The target is a DUF1904 domain-containing protein from Aeromonas.

Target sequence: MPHLRCRAMSQPDVERLSLTLIGELAALLGSDPAHFTLERLESTFVADGWPVHGSPMIEVHWFARSQEQQDAAARLITARVREIVGEGNKIAVLFFALERHAYYSDGAHF

Starting antibody Fv, with each chain numbered sequentially: VH: QITLKESGPTLVKPTQTLTLTCTFSGFSLSDRYAANSWIRQPPGKALEWLALILALGDKDNNPSLKSRLTVTKDTSKNQVVLTMTNMDPVDTATYYCARLMLREMRVYWGQGTLVTVSS VL: DIQMTQSPSSLSTSVGDRVTITCRASQGIDDTVAWYQQKPGKAPKLLIYEADKLQSGVASRFSGSGSGTDFTFTISSLQPEDVATYFCQQNYDVNSTFGQGTKLEIK

Predicted starting complex, target first:
């Protein structure tokens, strides 16, 4: 159960990310890579009344780990996204800790 | 056939630097679904994780030993190297290298090497 | 550091008996627990990961359960080759820590 949502990244870029990030992130966390999902979200960013291009934003929805583990995961995600998108934009990584009892799979919670 | 073997000195004097090499066969160090780790076990005590290194060189060290530890890898030699500075008698332990192979859901360990730190 | 407190420290029982070993984490660690078997002079062997997942090639008599702070490792029917020290490990923190171990013997 880490679910990653990618905003302001193209479909080809998210496909490239899936080839590098998921295995390494699973290895860092010591977790079965089958638990990981990666989703691209189409988003419209707005500033001063107009659509603008957003900078890459990766949301991690997970069962929380320590701050140190989270920091390591954030560094890894940032590095792999940077390799794909290059310089020019900040990369944001956001973590959302889920309560186990709030996560249901096939009608049963954790 | 996957094998791991630790090599390096078995006796080190206090304040010296320890360098241990883990030599691998039967897999690629570039596999992104794997992590290499160093772990030690003082005689009669619990295992203590020291460090890990990922396929592309990303690494993390045990924070209590962080300034003393360096982990590197050499893909051309199929090796992962641990360097630990300022050795002390309390660092006497069996040192293991290990590799987590996620595609197989398996951990491979070397046989370990006992390092004694004494005057 | 997250402490893993394991009990009992040693256990002596008969072939065919059910064995239960527990670990308690000093804080909530979700299901980020592994269980290892270590025989004298040998490297540890992973048996259980993510609290209740059996590692490939490990006998089905081994199992794990628990979440949060309290974790249990079970051997449903002890075999002679199961004489070893067993310990838990947390992967919740970058600084992964291990229990002190439970020495299992046969009467």
């Amino acid at each position: 159960m880490p679910h990653l949502r990618c905003r302001a990244m193209s479909q080809p870029d998210v496909e490239r990310l899936s080839l590098t990030l998921i295995g390494e992130l699973a290895a860092l966390l010591g977790s079965d890579p089958a638990h990981f999902t990666l989703e691209r979200l189409e988003s419209t960013f707005v500033a001063d009344g107009w659509p603008v291009h957003g900078s890459p934003m990766i949301e991690v929805h997970w069962f929380a780990r320590s701050q140190e583990q989270q920091d390591a995961a954030a560094r890894l995600i940032t590095a792999r996204v940077r390799e794909i998108v290059g310089e020019g934009n900040k990369i944001a990584v956001l973590f959302f800790a889920l309560e186990r009892h709030a996560y249901y799979s096939d009608g049963a919670h954790f | 056939q996957i094998t791991l073997k630790e090599s390096g000195p078995t006796l080190v004097k206090p304040t010296q630097t320890l360098t241990l090499t883990c030599t691998f066969s039967g897999f690629s160090l570039s596999d992104r679904y794997a992590a290499n780790s160093w772990i030690r076990q003082p005689p009669g005590k619990a295992l203590e994780w020291l460090a890990l290194i990922l396929a592309l060189g990303d690494k993390d060290n045990n924070p209590s030993l962080k300034s003393r530890l360096t982990v590197t890898k050499d893909t051309s030699k199929n090796q992962v190297v641990l360097t630990m500075t300022n050795m002390d008698p309390v660092d006497t332990a069996t040192y293991y290298c290990a590799r987590l192979m996620l595609r197989e859901m398996r951990v491979y360990w070397g046989q370990g090497t006992l390092v004694t730190v004494s005057s | 550091d997250i402490q893993m407190t394991q009990s009992p420290s040693s256990l002596s029982t008969s072939v065919g008996d059910r064995v239960t070993i527990t670990c308690r984490a000093s804080q909530g660690i979700d299901d980020t627990v592994a269980w290892y078997q270590q025989k004298p002079g040998k490297a540890p062997k992973l048996l259980i990961y993510e609290a209740d997942k059996l590692q490939s090639g490990v006998a089905s008599r081994f199992s794990g359960s628990g979440s949060g702070t309290d974790f249990t490792f079970t051997i449903s029917s002890l075999q002679p080759e199961d004489v070893a020290t067993y310990f838990c490990q947390q992967n919740y923190d970058v600084n992964s820590t291990f229990g002190q171990g439970t020495k299992l013997e046969i009467k």

All structures and outcomes here are computed predictions, and none has been tested in the laboratory.

## Candidate 1: VH L102Q

What happens when VH L102Q replaces a leucine in CDR-H3 with glutamine?

Result: Predicted affinity decreases, and the starting design remains the reference. VH L102 rests against target A26, A27 and P33, a small nonpolar patch. With glutamine, the antibody cannot be placed reliably on the target. A long side chain ending in an amide is probably a poor match for this surface.

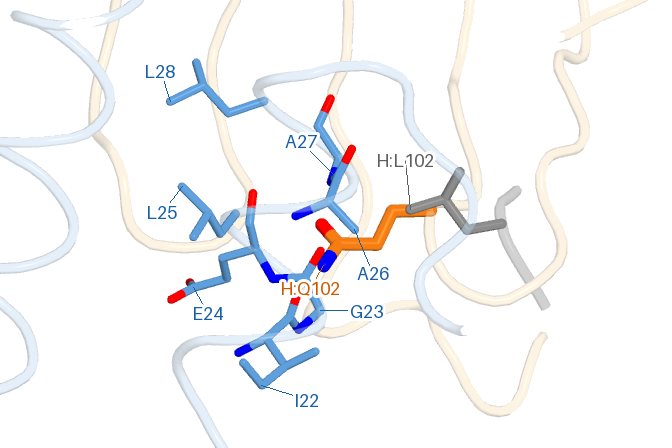
VH L102Q is overlaid on the reference pose near target G23, A26 and A27, with the old side chain gray, the new one orange and target residues blue. Throughout, dashed lines are the polar contacts of just the one model drawn; the discussion ignores those that don't recur across predictions.

## Candidate 2: VL V94Y

How does the design respond to VL V94Y, which puts an aromatic ring in CDR-L3?

Result: The edit lowers predicted affinity and is dropped. VL V94 lies against target E68 and Q69, and its backbone hydrogen-bonds to Q69. The tyrosine variant has no dependable pose, so its contacts are unknown, but the ring may be too bulky this close to the target helix.

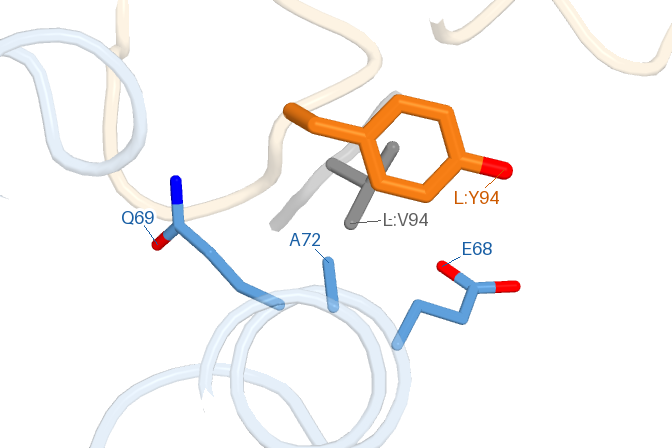
VL V94Y is shown with target E68, Q69 and A72.

## Candidate 3: VL T32Y

What does VL T32Y, from threonine to tyrosine in CDR-L1, do?

Result: Predicted affinity increases, making this candidate the reference. Threonine simply touches target R65. Tyrosine keeps that contact and adds hydrogen bonds to R65 and the backbone of target F63, while the backbone of VH L56 gains a bond to target E24. The longer side chain seems better able to reach this target loop.

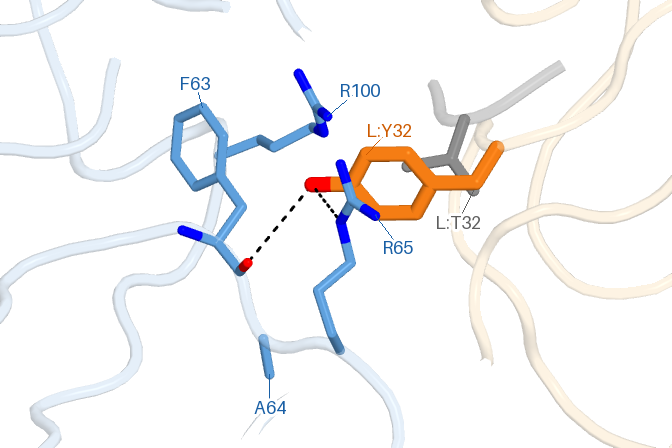
VL T32Y appears beside target F63, A64, R65 and R100.

## Candidate 4: VL Y32K

What if the same position takes a lysine, through VL Y32K?

Result: There is a large decrease in predicted affinity, so tyrosine stays. The reference engages target F63 and R65 here, whereas the lysine variant yields no trustworthy complex. Repulsion is a plausible cause, since the edit brings a positive charge near target R65 and R100.

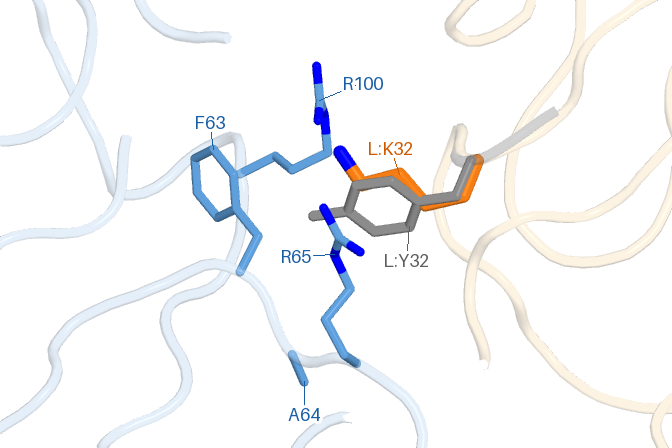
VL Y32K is drawn with target F63, R65 and R100.

## Candidate 5: VL S96R

How does VL S96R, from serine to arginine in CDR-L3, fare?

Result: It increases predicted affinity and joins the reference. Serine makes no lasting contact, but arginine is long enough to hydrogen-bond to the backbone of target L28. That residue lies near the end of a helix, where exposed carbonyls often suit a positively charged donor.

Among other shifts, VL N91 gains a hydrogen bond to the backbone of target L29 and VH M105 meets target S31, while VH D60 loses its salt bridge with target R75. The benefit may therefore reflect a wider adjustment as well as the arginine's own bond.

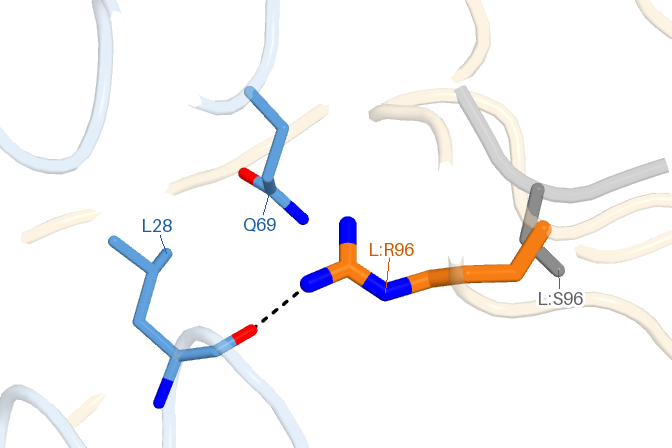
VL S96R is shown near target L28 and Q69.

## Candidate 6: VL Y92L

What follows when VL Y92L trades a CDR-L3 tyrosine for leucine?

Result: Predicted affinity decreases, and the reference keeps tyrosine. Its ring spreads across target A64, R65 and S66. Leucine preserves the backbone-to-backbone hydrogen bond with S66 but packs only against R65, and VH M105 loses touch with target S31. Broad coverage of the loop appears to matter here.

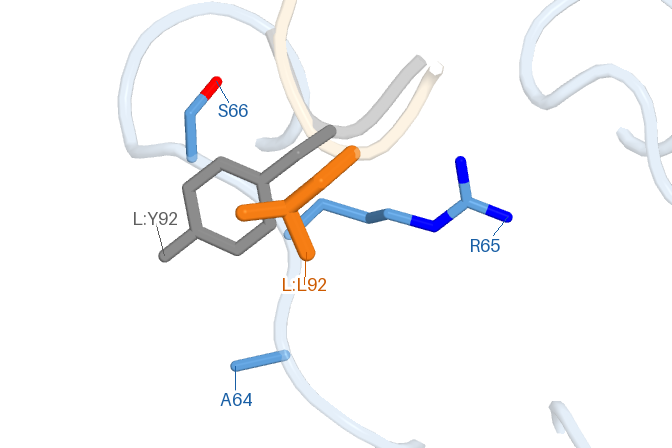
VL Y92L is pictured with target A64, R65 and S66.

## Candidate 7: VL Y32Q

How does glutamine compare with tyrosine in CDR-L1, in VL Y32Q?

Result: Predicted affinity is about the same, and the reference stands. Glutamine gives up the contacts with target F63 but lies against target R65 and hydrogen-bonds to it. This suggests that a ring is optional, provided the side chain is uncharged and reaches farther than threonine.

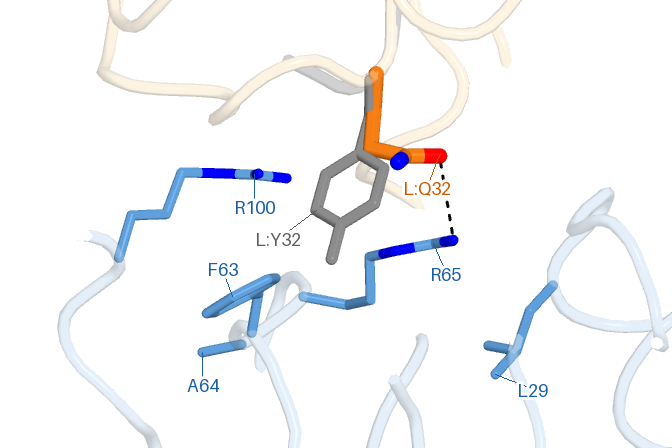
VL Y32Q appears with target L29, F63, R65 and R100.

## Candidate 8: VH Y33R

What is the effect of VH Y33R, which places arginine in CDR-H1?

Result: The edit leaves predicted affinity essentially unchanged and is not kept. Tyrosine touches target G23 and P33, and arginine retains only P33. Meanwhile VH L102 picks up G23, and target E24 loses both its packing with VH L56 and its closeness to the like-charged VH D58. These gains and losses may cancel.

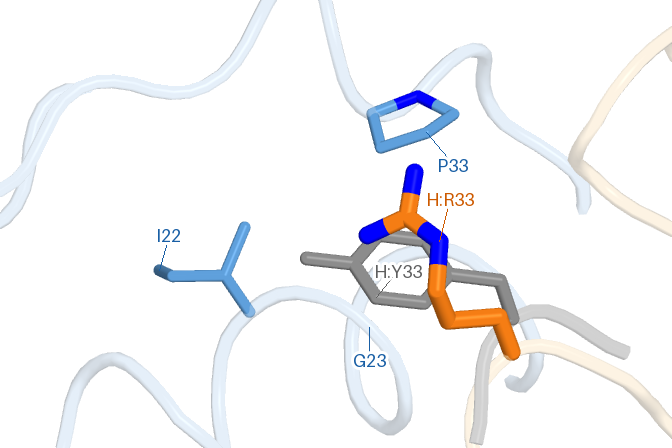
VH Y33R is shown beside target I22, G23 and P33.

## Candidate 9: VL N91E

What happens when VL N91E turns a CDR-L3 asparagine into glutamate?

Result: Predicted affinity decreases sharply, and the edit is discarded. VL N91 hydrogen-bonds through its side chain to the backbone of target L29, and through its own backbone to target R65. No reliable pose emerges with glutamate. It lacks asparagine's hydrogen-bond donor and may also bury a negative charge beside backbone oxygens.

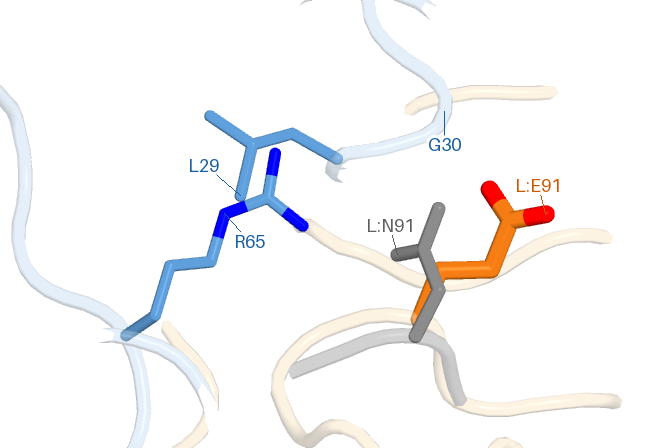
VL N91E is overlaid on the reference pose by target L29, G30 and R65.

## Candidate 10: VL R96P

Where does VL R96P, a proline in place of the CDR-L3 arginine, leave the design?

Result: A large decrease in predicted affinity follows, so arginine is retained. The bond to the backbone of target L28 disappears, and proline makes no stable contact of its own. Farther away, VH R32 loses its packing and salt bridge with target E24, and VH A35 parts from target A27. Proline's rigid backbone may reshape the loop and alter how both chains sit.

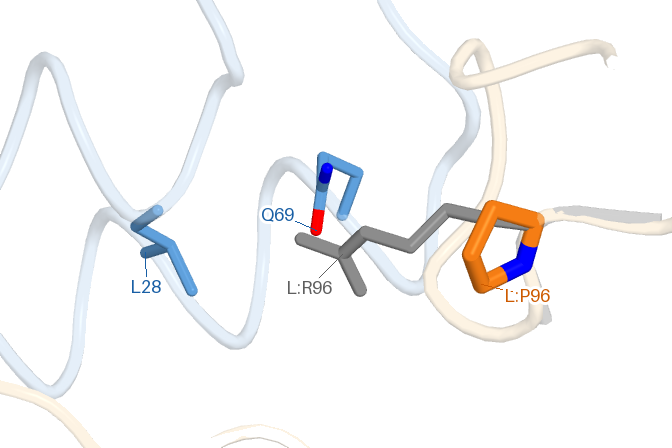
VL R96P is drawn near target L28 and Q69.

## Candidate 11: VH A55E

What comes of VH A55E, from alanine to glutamate in CDR-H2?

Result: Predicted affinity decreases, leaving the reference as it is. Alanine only grazes target E24, and glutamate finds no steady partner. The contacts explain little, although placing another acid near E24 could be unfavorable.

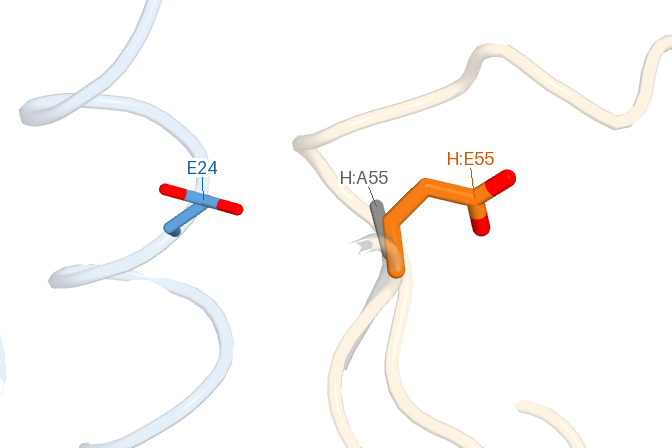
VH A55E is shown with target E24.

## Candidate 12: VH D60E

Does it matter if VH D60E lengthens an acidic side chain in CDR-H2?

Result: Predicted affinity increases, and the edit is carried forward. In the reference, aspartate only brushes target L28, Q69 and A72. Glutamate settles against A72 and forms the salt bridge with target R75 that has been missing since candidate 5. Its extra methylene probably supplies the necessary reach. VH L54 also regains contact with target L76, and the VL N91 backbone bonds to target Q69.

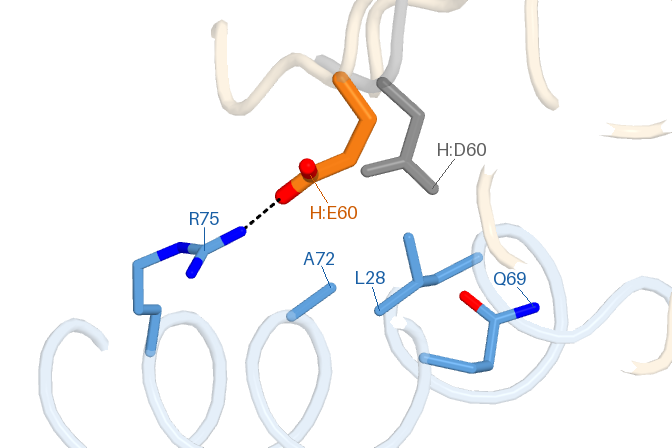
VH D60E appears among target L28, Q69, A72 and R75.

## Candidate 13: VH L102T

How does threonine do in CDR-H3, with VH L102T?

Result: With an increase in predicted affinity, this candidate becomes the reference. Threonine keeps leucine's contacts with target A27 and P33 but loses A26. Nearby, VH L100 now meets target G30, and VH M105 meets target S31. A shorter side chain may let the loop sit closer. Since glutamine lowers predicted affinity here, size and shape seem more important than polarity alone.

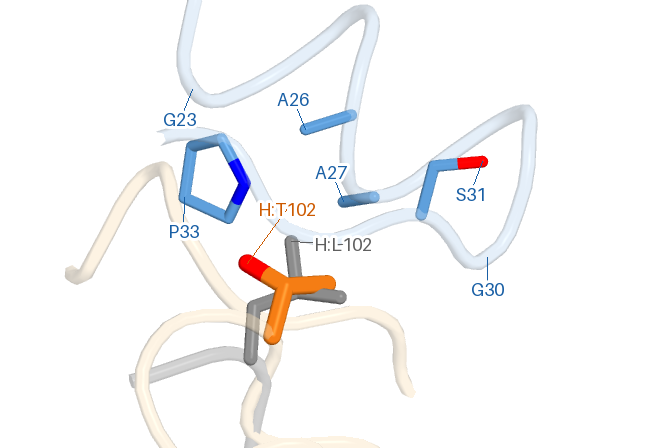
VH L102T is pictured with target A26, A27, G30, S31 and P33.

## Candidate 14: VL Y32F

What changes when VL Y32F removes the hydroxyl from the CDR-L1 tyrosine?

Result: Predicted affinity holds roughly steady, and tyrosine remains in the reference. Phenylalanine still lies against target R65 but cannot hydrogen-bond to it or to the backbone of target F63. Those bonds therefore seem to add little. Across the variants at this position, the likeliest requirement is a sizeable, uncharged side chain alongside R65.

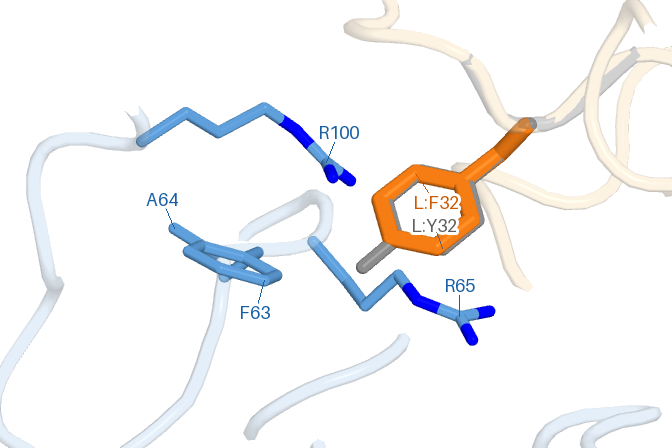
VL Y32F is shown beside target F63, A64, R65 and R100.

## Candidate 15: VH L54K

What does VH L54K, from leucine to lysine in CDR-H2, bring?

Result: Predicted affinity decreases steeply, and leucine stays. VH L54 sits on a hydrophobic patch formed by target A27, L28 and L76. The lysine variant's placement is too uncertain to read contacts from, but burying a charge among these side chains would probably be costly.

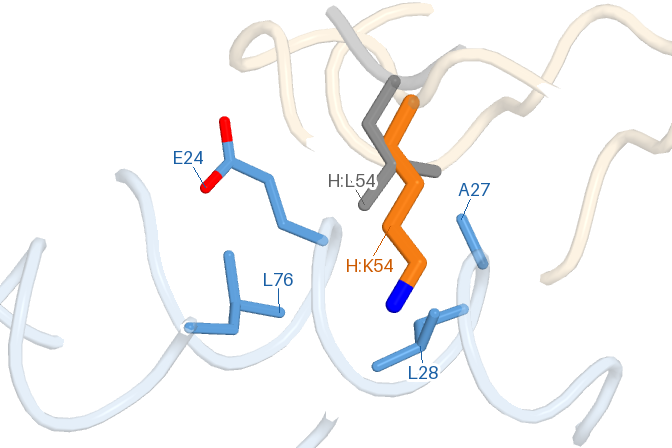
VH L54K is overlaid on the reference pose near target E24, A27, L28 and L76.

## Candidate 16: VH L54Y

And what if that leucine becomes tyrosine, in VH L54Y?

Result: The edit decreases predicted affinity and is not adopted. Tyrosine keeps target L28 and L76 but exchanges A27 for E24. VH R32 and VH L56 lose their packing against E24, and VH A35 loses A27, although CDR-H3 gains some contacts. The larger ring appears to fit only by displacing its neighbors.

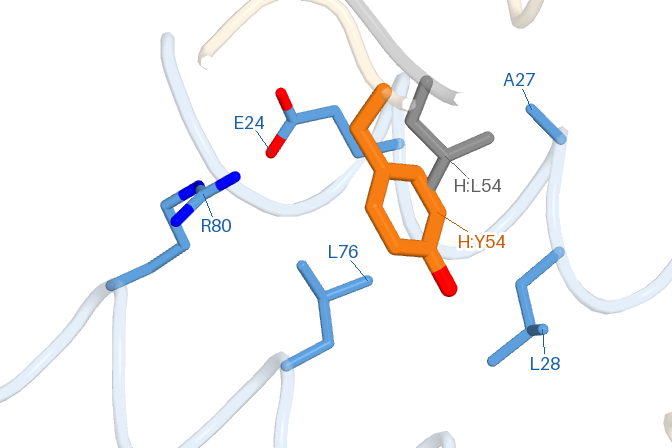
VH L54Y is drawn with target E24, A27, L28, L76 and R80.

## What the predictions favor

The best design is candidate 13, which combines VH D60E, VH L102T, VL T32Y and VL S96R. Its predicted affinity is far higher than that of the starting design, and its interface is modelled with confidence.

Its sequence: VH: QITLKESGPTLVKPTQTLTLTCTFSGFSLSDRYAANSWIRQPPGKALEWLALILALGDKENNPSLKSRLTVTKDTSKNQVVLTMTNMDPVDTATYYCARLMTREMRVYWGQGTLVTVSS VL: DIQMTQSPSSLSTSVGDRVTITCRASQGIDDYVAWYQQKPGKAPKLLIYEADKLQSGVASRFSGSGSGTDFTFTISSLQPEDVATYFCQQNYDVNRTFGQGTKLEIK

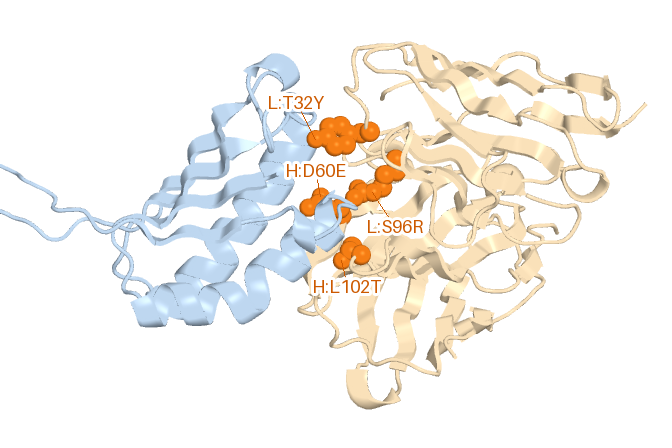
The whole final complex is shown with the target pale blue, the binder pale orange and the side chains that differ from the start as orange spheres.

On VH, the predictions favor a medium-sized aliphatic residue at position 54, against target A27, L28 and L76, and a compact one such as threonine at 102, against target A27 and P33. They also favor an acid at 60 long enough to reach target R75. Similar modelled salt bridges join VH D58 to target R80, and VL D30 and D31 to target R100, though no candidate tests them. VH position 33 accepts tyrosine or arginine.

On VL, they favor tyrosine, phenylalanine or glutamine at position 32 beside target R65, a broad ring at 92 along target R65 and S66, and a small valine at 94 against target E68 and Q69. The hydrogen-bond donors VL N91 and R96 suit the backbone of target L29 and L28, respectively.

The largest predicted losses come from lysine at VH 54 or VL 32, glutamate at VL 91 and proline at VL 96. The predictions also argue against tyrosine at VH 54 or VL 94, glutamine at VH 102, leucine at VL 92 and glutamate at VH 55, next to target E24.